Client: The target is a Dabb family protein from Vibrionaceae: MIKRILMLKFKYQADAKAVNDILLQMKSLSSKIDGITSVDSGVVQSPEGMNKGFTHIVQLIFTDKDAHQRYLPHPEHDAVKKLCMPIIEDMLIFDYEV

The starting antibody Fv, numbered sequentially along each chain, is: VH: EVQLQESGPSLVKPSQTLSLTCSVTGDSITRGYWNWIRKFPGNKLEYMGYIFIEDFTLYNPSLESRISITRDTSKNQYYLQLNSVTTEDTATYFCARLGNRSPDNYWGQGTTLTVSS VL: QAVVTQESALTTSPGETVTLTCRSSTGAVTERTGVNWVQEKPDHLFTGLIGGTSNRVPGVPARFSGSLIGDKAALTITGAQTEDEAIYFCALSHKYLWVFGGGTKLTVL

Backbone model:
């Protein structure tokens, strides 16, 4: 299995509705792209405050490396990126095998 | 410390394509907003557009039909192409790293490009 | 279309406090707007001063500060120096792109 972890820092312009809409769009990818096992998201709860301004996490789980490779250029992925990227100040992308 | 340096020709003929390079040191261009701005004679600044994570781009609507911003992460460089230039494209061109909520506000030295026959 | 407005020129003296302002035609400048301030000296020497409305770029002198005053962004120079004679631009984020003001020529006499 391949996991993708996204850590998201949003622009000041991004209100709560815009953020929530983006998270729902990312979650919908599991129904639109074969090989996505799950999409989960969360809001930072770290009491130490060491999140460096990153407030949201999105986790995608792929069945295998082939599913992950098909996802990268997928039109449904590109559509969600087009909605998300304008409101993002910074993002960390971490892919790893489990 | 992030440093940006523009390079390219100083003269381009009308109808040709303007091509500029921004070389970046002190940080990776894989993250952050990497921008092009130009300053016209008479001190007017025009924001041209950016390249962001995963090659995402957004352009000033007034330039959208002519502009392309690309990058080469292996060279830590990003590029401006502006097609079908006229004398109205004569300006000093800057690359810059600009952030919305961060202190990111770093500029290259600028390069003056003249469009003339 | 957003228009960003700055004073065309201001004059101050060494040691004085001067405030430059930056206004948007589309509404009040707020903490959500995103404001950058940049200084231009001859020959096209652009130095970023302030990012994120009030965050001084590392290495910028402490006499420069960014804030919001009423509906406007503001750049304050506390104890102006002769080398602060320059053109100052603000940029405001509008529809996720930057829009620059016309610049303020600051003269220090």

Consultant: All structures and binding effects here are computed, and only experiments could confirm them.

Client: What does heavy-chain I53Q do?

Consultant: It is predicted to be neutral. In CDR-H2, isoleucine packs against target M91; glutamine keeps that contact and hydrogen-bonds to the M91 backbone. Heavy-chain R101 loses its backbone bond to target E89, perhaps offsetting the gain. The starting design stays.

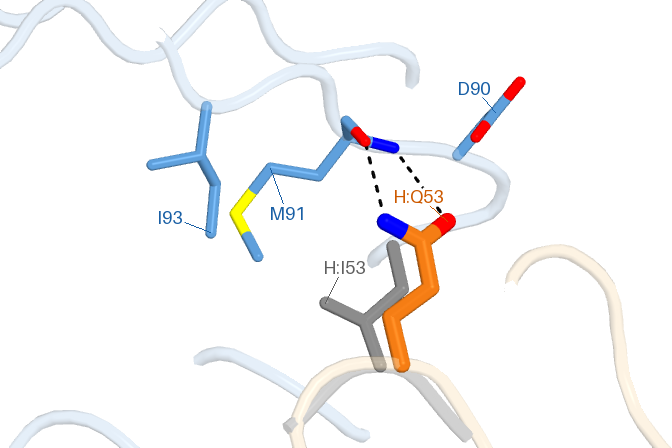
Heavy-chain I53Q near target D90, M91 and I93, with the old side chain gray, the new one orange and target residues blue. The close-ups each come from a single predicted structure, whose polar contacts are dashed; the text goes by what most predictions agree on, which may be fewer bonds.

Client: And heavy-chain S102E with light-chain K95N?

Consultant: The modelled interaction gets stronger, making this the running best. In CDR-H3, serine only grazes target E89. Glutamate forms a salt bridge with target K9 and a backbone hydrogen bond to E89, despite their like charges. Light-chain position 95 has no stable contact either way, but neither mutation is tested alone.

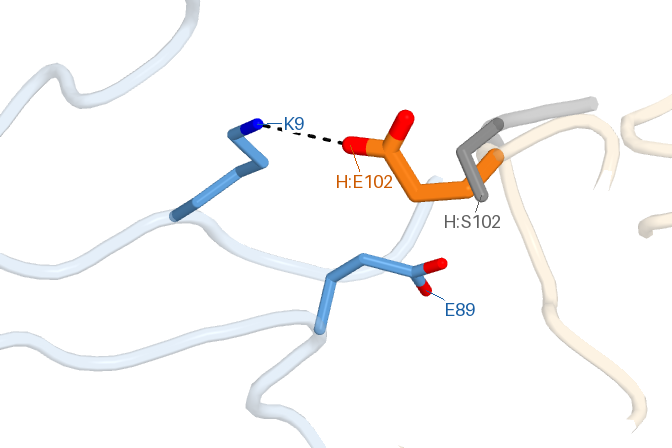
Heavy-chain S102E with target K9 and E89.

Client: Next is heavy-chain Y33T with light-chain T53R.

Consultant: This pair is predicted to be strongly beneficial and is carried forward. Threonine in CDR-H1 gives up tyrosine's packing on target K11 and E89 and its bonds to the M85 and I88 backbones. However, heavy-chain Y50 now hydrogen-bonds to K11, and heavy-chain F52 reaches target D90. In CDR-L2, arginine packs against target Y12, where threonine had no lasting contact. Either the rearrangement or the arginine could explain the gain.

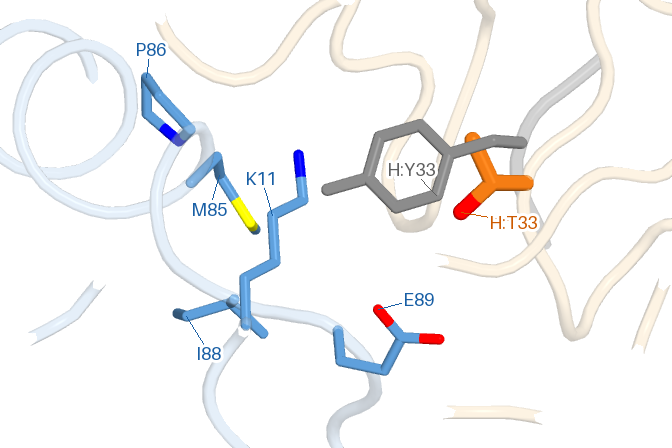
Heavy-chain Y33T with target K11, M85, P86, I88 and E89.

Client: What about heavy-chain E102T?

Consultant: The prediction is neutral, so glutamate stays. Threonine loses the salt bridge to target K9, but hydrogen-bonds to E89 and removes a negative charge beside E89 and D90. These effects may cancel.

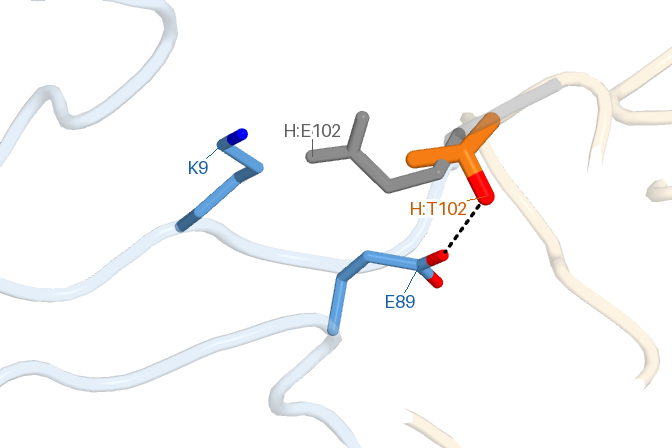
Heavy-chain E102T beside target K9 and E89.

Client: How does heavy-chain Y50T fare?

Consultant: The modelled interaction gets much weaker. The short threonine loses this CDR-H2 tyrosine's hydrogen bond to target K11, and heavy-chain F52 comes away from target I88, E89 and D90. Tyrosine probably helps position its neighbor too.

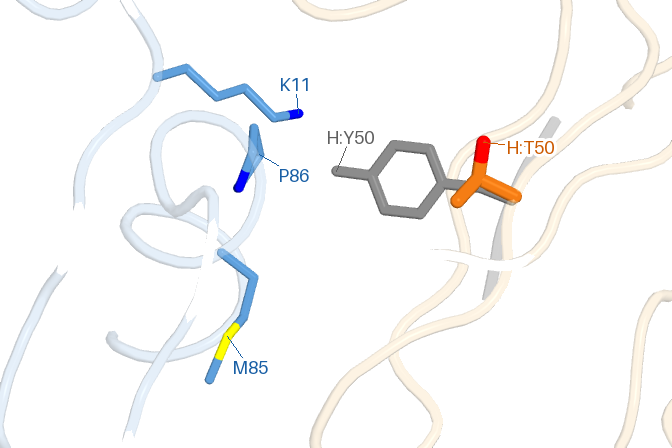
Heavy-chain Y50T with target K11, M85 and P86.

Client: And heavy-chain Y50Q together with R101Q?

Consultant: That is predicted to be strongly deleterious. Q50 merely brushes target K11. In CDR-H3, Q101 keeps arginine's hydrogen bonds to target F10 and E89 but loses its packing on K9. Given Y50T, losing tyrosine could suffice, so arginine's contribution remains uncertain.

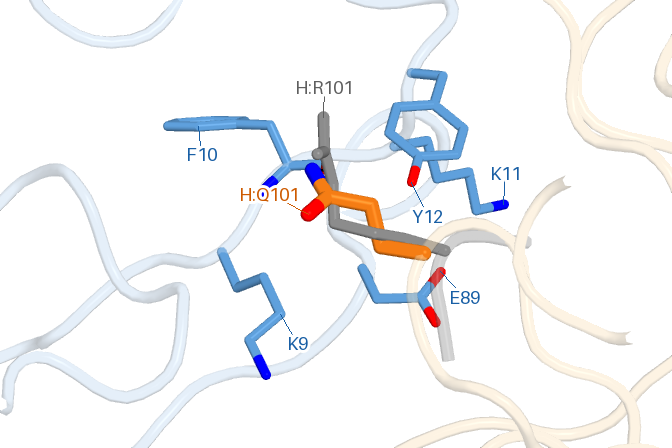
Heavy-chain R101Q with target K9, F10, K11, Y12 and E89.

Client: What happens with heavy-chain Y50F and E54M?

Consultant: The modelled interaction weakens. Phenylalanine keeps the ring but lacks the hydroxyl that bonds to target K11. In CDR-H2, methionine trades glutamate's salt bridge with target R4 for added packing on K81 and M85. Either lost polar contact could be responsible.

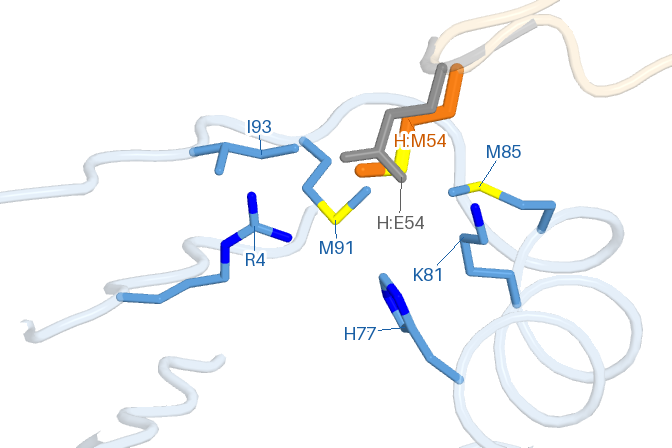
Heavy-chain E54M with target R4, K81, M85 and I93.

Client: What about light-chain T33S with G52Q?

Consultant: The mutant is predicted to be deleterious. In CDR-L1, position 33 only skims target Y12 either way. In CDR-L2, glutamine replaces glycine's backbone bond to Y12 with a side-chain bond and packing, while light-chain R32 loses its bond to the Y12 backbone. The added bulk may disturb the fit.

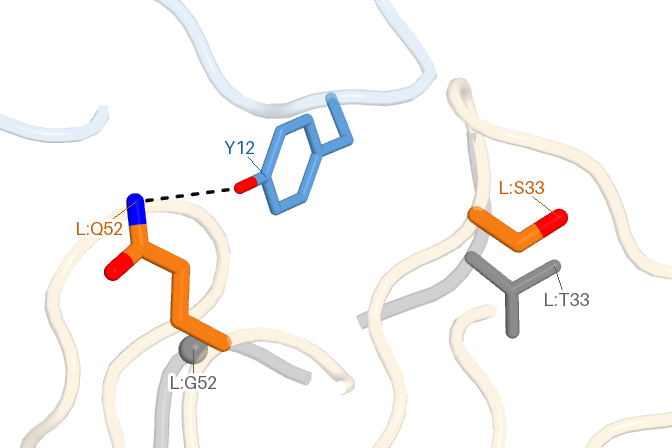
Light-chain G52Q and T33S around target Y12.

Client: And heavy-chain I53Q on the current running best?

Consultant: Here it is predicted to be beneficial, and it is kept. Glutamine again adds a hydrogen bond to the backbone of target M91, a strand residue. This time heavy-chain R101 keeps its bond to target E89, and heavy-chain E54 gains packing on M85. The mutation's value seems to depend on its surroundings.

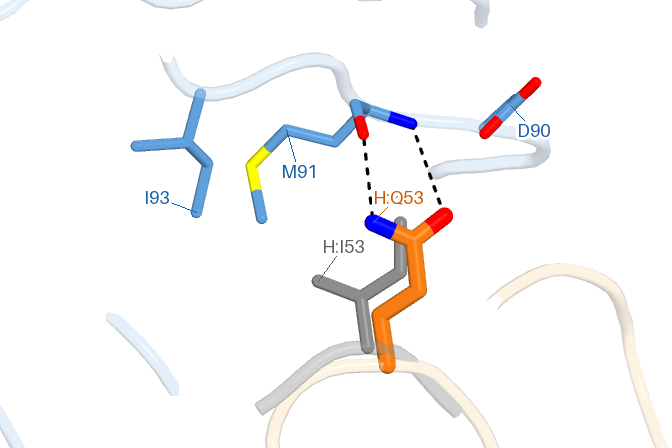
Heavy-chain I53Q beside target D90, M91 and I93.

Client: Next comes light-chain T33Y with G52V.

Consultant: The modelled interaction gets weaker. Tyrosine makes only glancing contact with target Y12 and Q13, and valine loses glycine's backbone bond to Y12. Together with the G52Q mutant, this suggests a preference for glycine, although position 33 changes both times.

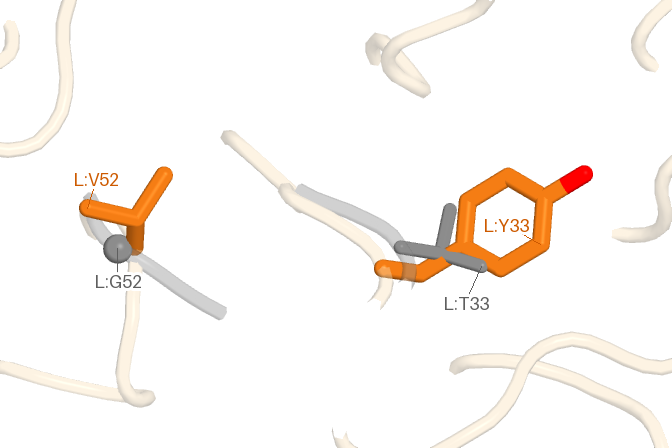
Light-chain G52V and T33Y, with the old binder laid onto the new pose and no target residue close enough to draw.

Client: How about heavy-chain N100L with light-chain R32S?

Consultant: A much weaker interaction is predicted. In CDR-H3, leucine still packs against the target but loses asparagine's hydrogen bonds to Y12 and E89. In CDR-L1, serine gives up arginine's bonds to the backbone of target Y12, Q13 and A14, and its packing on D15. That loop's backbone seems to need polar partners, though the two losses cannot be separated.

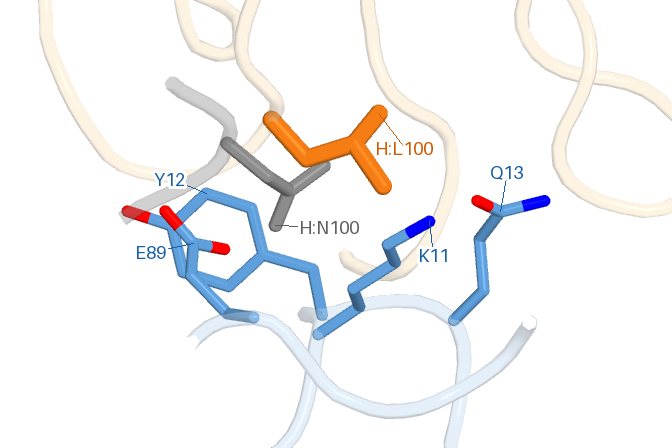
Heavy-chain N100L with target K11, Y12, Q13 and E89.

Client: And heavy-chain N100D with E102S?

Consultant: The modelled interaction is essentially unchanged, so the running best stands. Aspartate keeps asparagine's hydrogen bonds and adds one to target Q13, but brings negative charge near E89. Serine removes such a charge and bonds to E89, while losing the K9 salt bridge. The trades may balance.

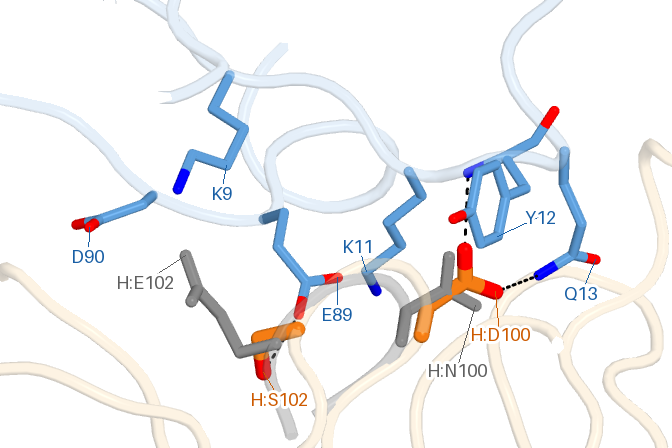
Heavy-chain N100D and E102S with target K9, Y12, Q13 and E89.

Client: What does heavy-chain E54D do?

Consultant: It is predicted to be neutral and is not kept. Glutamate's salt bridge is now with target K81, and aspartate preserves it while losing packing on M85 and I93. Either acid appears to suit this helix lysine.

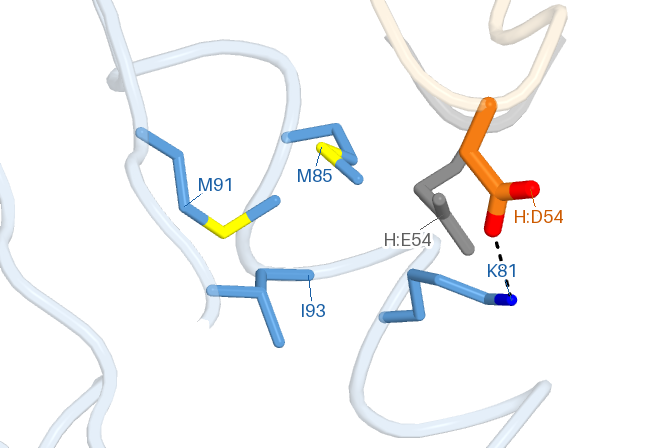
Heavy-chain E54D with target K81, M85 and I93.

Client: What about heavy-chain G99N with light-chain Y96L?

Consultant: The prediction is deleterious. In CDR-H3, asparagine packs on target E89, which glycine hardly reaches, but heavy-chain N100 loses its bond to the Y12 backbone. In CDR-L3, leucine retains tyrosine's packing on target Q13, P86 and I87 without its backbone bonds to K11 and Q13. Lost hydrogen bonding plausibly outweighs the new packing.

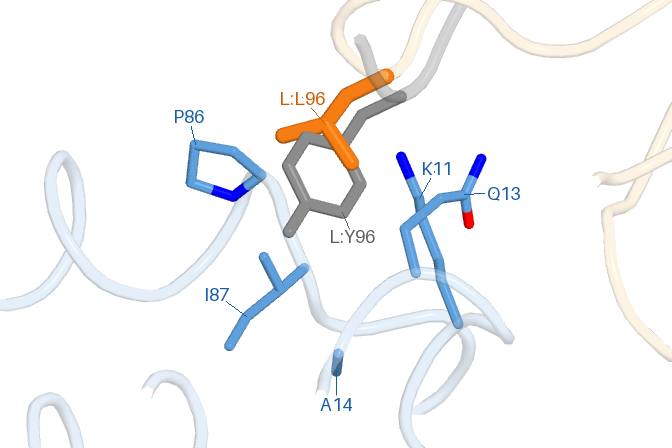
Light-chain Y96L with target K11, Q13, P86 and I87.

Client: And heavy-chain F52K with N100D?

Consultant: This pair weakens the modelled interaction. Lysine bonds to the backbones of target M85 and I88, but loses phenylalanine's packing on I88, E89 and D90 and puts positive charge near K11. Heavy-chain Y50 also loses its K11 bond. Aspartate keeps asparagine's contacts and appeared in a neutral mutant earlier, so lysine is the likelier cause.

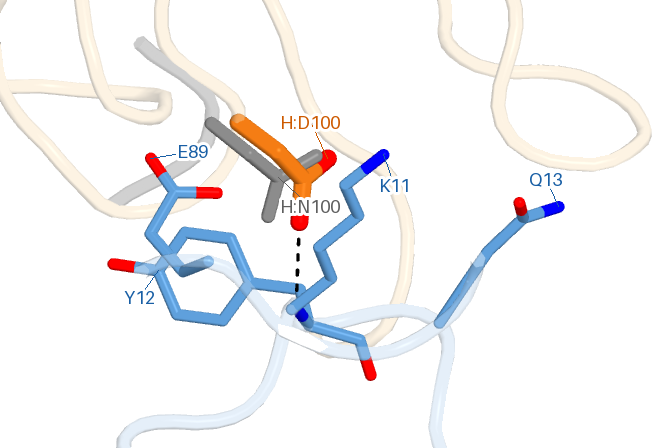
Heavy-chain N100D with target K11, Y12, Q13 and E89.

Client: Next is heavy-chain E102T with light-chain R53T.

Consultant: The combination is predicted to be deleterious. Heavy-chain T102 loses the target K9 salt bridge and this time makes no hydrogen bond to E89. Light-chain T53 loses most of arginine's contact with target Y12. Since E102T alone was neutral on an earlier design, the arginine probably matters.

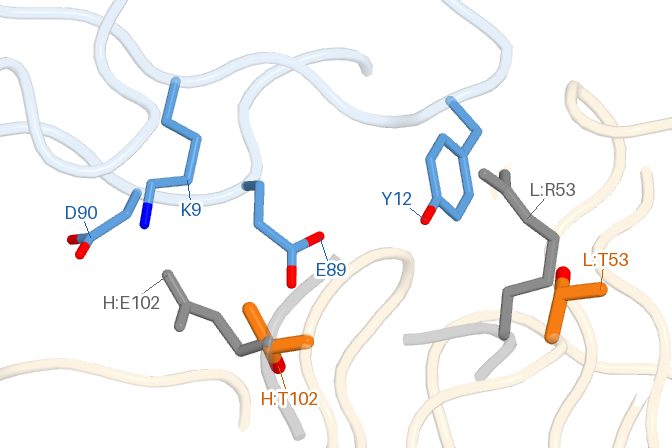
Heavy-chain E102T and light-chain R53T with target K9, Y12, E89 and D90.

Client: How does heavy-chain F52I fare?

Consultant: The modelled interaction gets weaker. Phenylalanine lies across target M85, I88, E89 and D90, whereas isoleucine scarcely reaches that surface. Hydrophobicity alone seems insufficient without the broad ring.

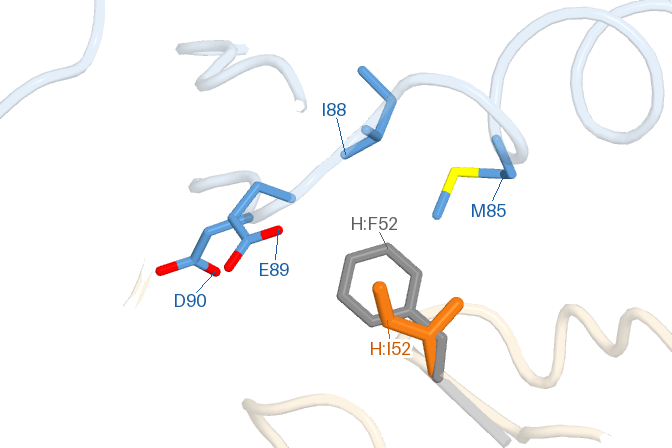
Heavy-chain F52I with target M85, I88, E89 and D90.

Client: And heavy-chain T33H with light-chain Y96S?

Consultant: This mutant is predicted to be beneficial and becomes the running best. Where threonine only grazes target E89, histidine packs on E89 and K11 and hydrogen-bonds to K11. Serine sheds some of tyrosine's packing and its backbone bonds, but hydrogen-bonds to target Q13 and the P86 backbone. Both make new polar contacts, so either could drive the gain.

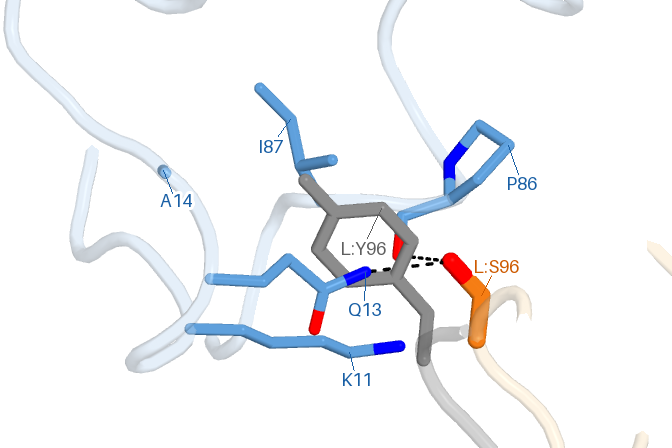
Light-chain Y96S with target K11, Q13, P86 and I87.

Client: Which design is best overall?

Consultant: That last mutant, predicted to interact far more strongly than the start. It carries heavy-chain Y33H, I53Q and S102E, and light-chain T53R, K95N and Y96S: VH: EVQLQESGPSLVKPSQTLSLTCSVTGDSITRGHWNWIRKFPGNKLEYMGYIFQEDFTLYNPSLESRISITRDTSKNQYYLQLNSVTTEDTATYFCARLGNREPDNYWGQGTTLTVSS VL: QAVVTQESALTTSPGETVTLTCRSSTGAVTERTGVNWVQEKPDHLFTGLIGGRSNRVPGVPARFSGSLIGDKAALTITGAQTEDEAIYFCALSHNSLWVFGGGTKLTVL

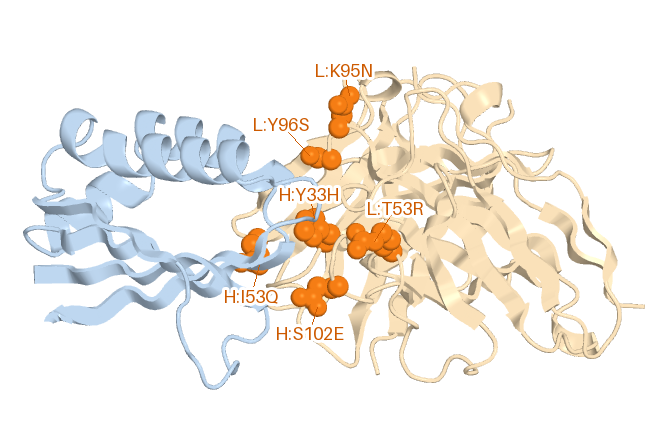
The final complex, with the target pale blue, the binder pale orange and side chains that differ from the start as orange spheres.

Client: What does this target want from a binder?

Consultant: The predictions favor hydrogen-bonding partners along target F10 to A14, supplied by heavy-chain H33, N100 and R101 and light-chain R32 and S96. Around target Y12, they favor glycine at light-chain 52 and arginine at 53, although that evidence comes from paired mutations.

On target M85 to E89, they favor the aromatic heavy-chain F52, with Y50 nearby, even though Y50's bond to K11 is absent from the final model. Heavy-chain Q53 suits the M91 backbone, position 54 accepts either acid, and 102 tolerates glutamate or a small hydroxyl side chain. Heavy-chain R31 pairs with target D90 and F56 covers K82, M85 and P86, but neither is varied.

The predictions argue against shrinking heavy-chain Y50 or F52, placing positive charge beside target K11, and giving up hydrogen bonds to the Y12 loop for packing alone.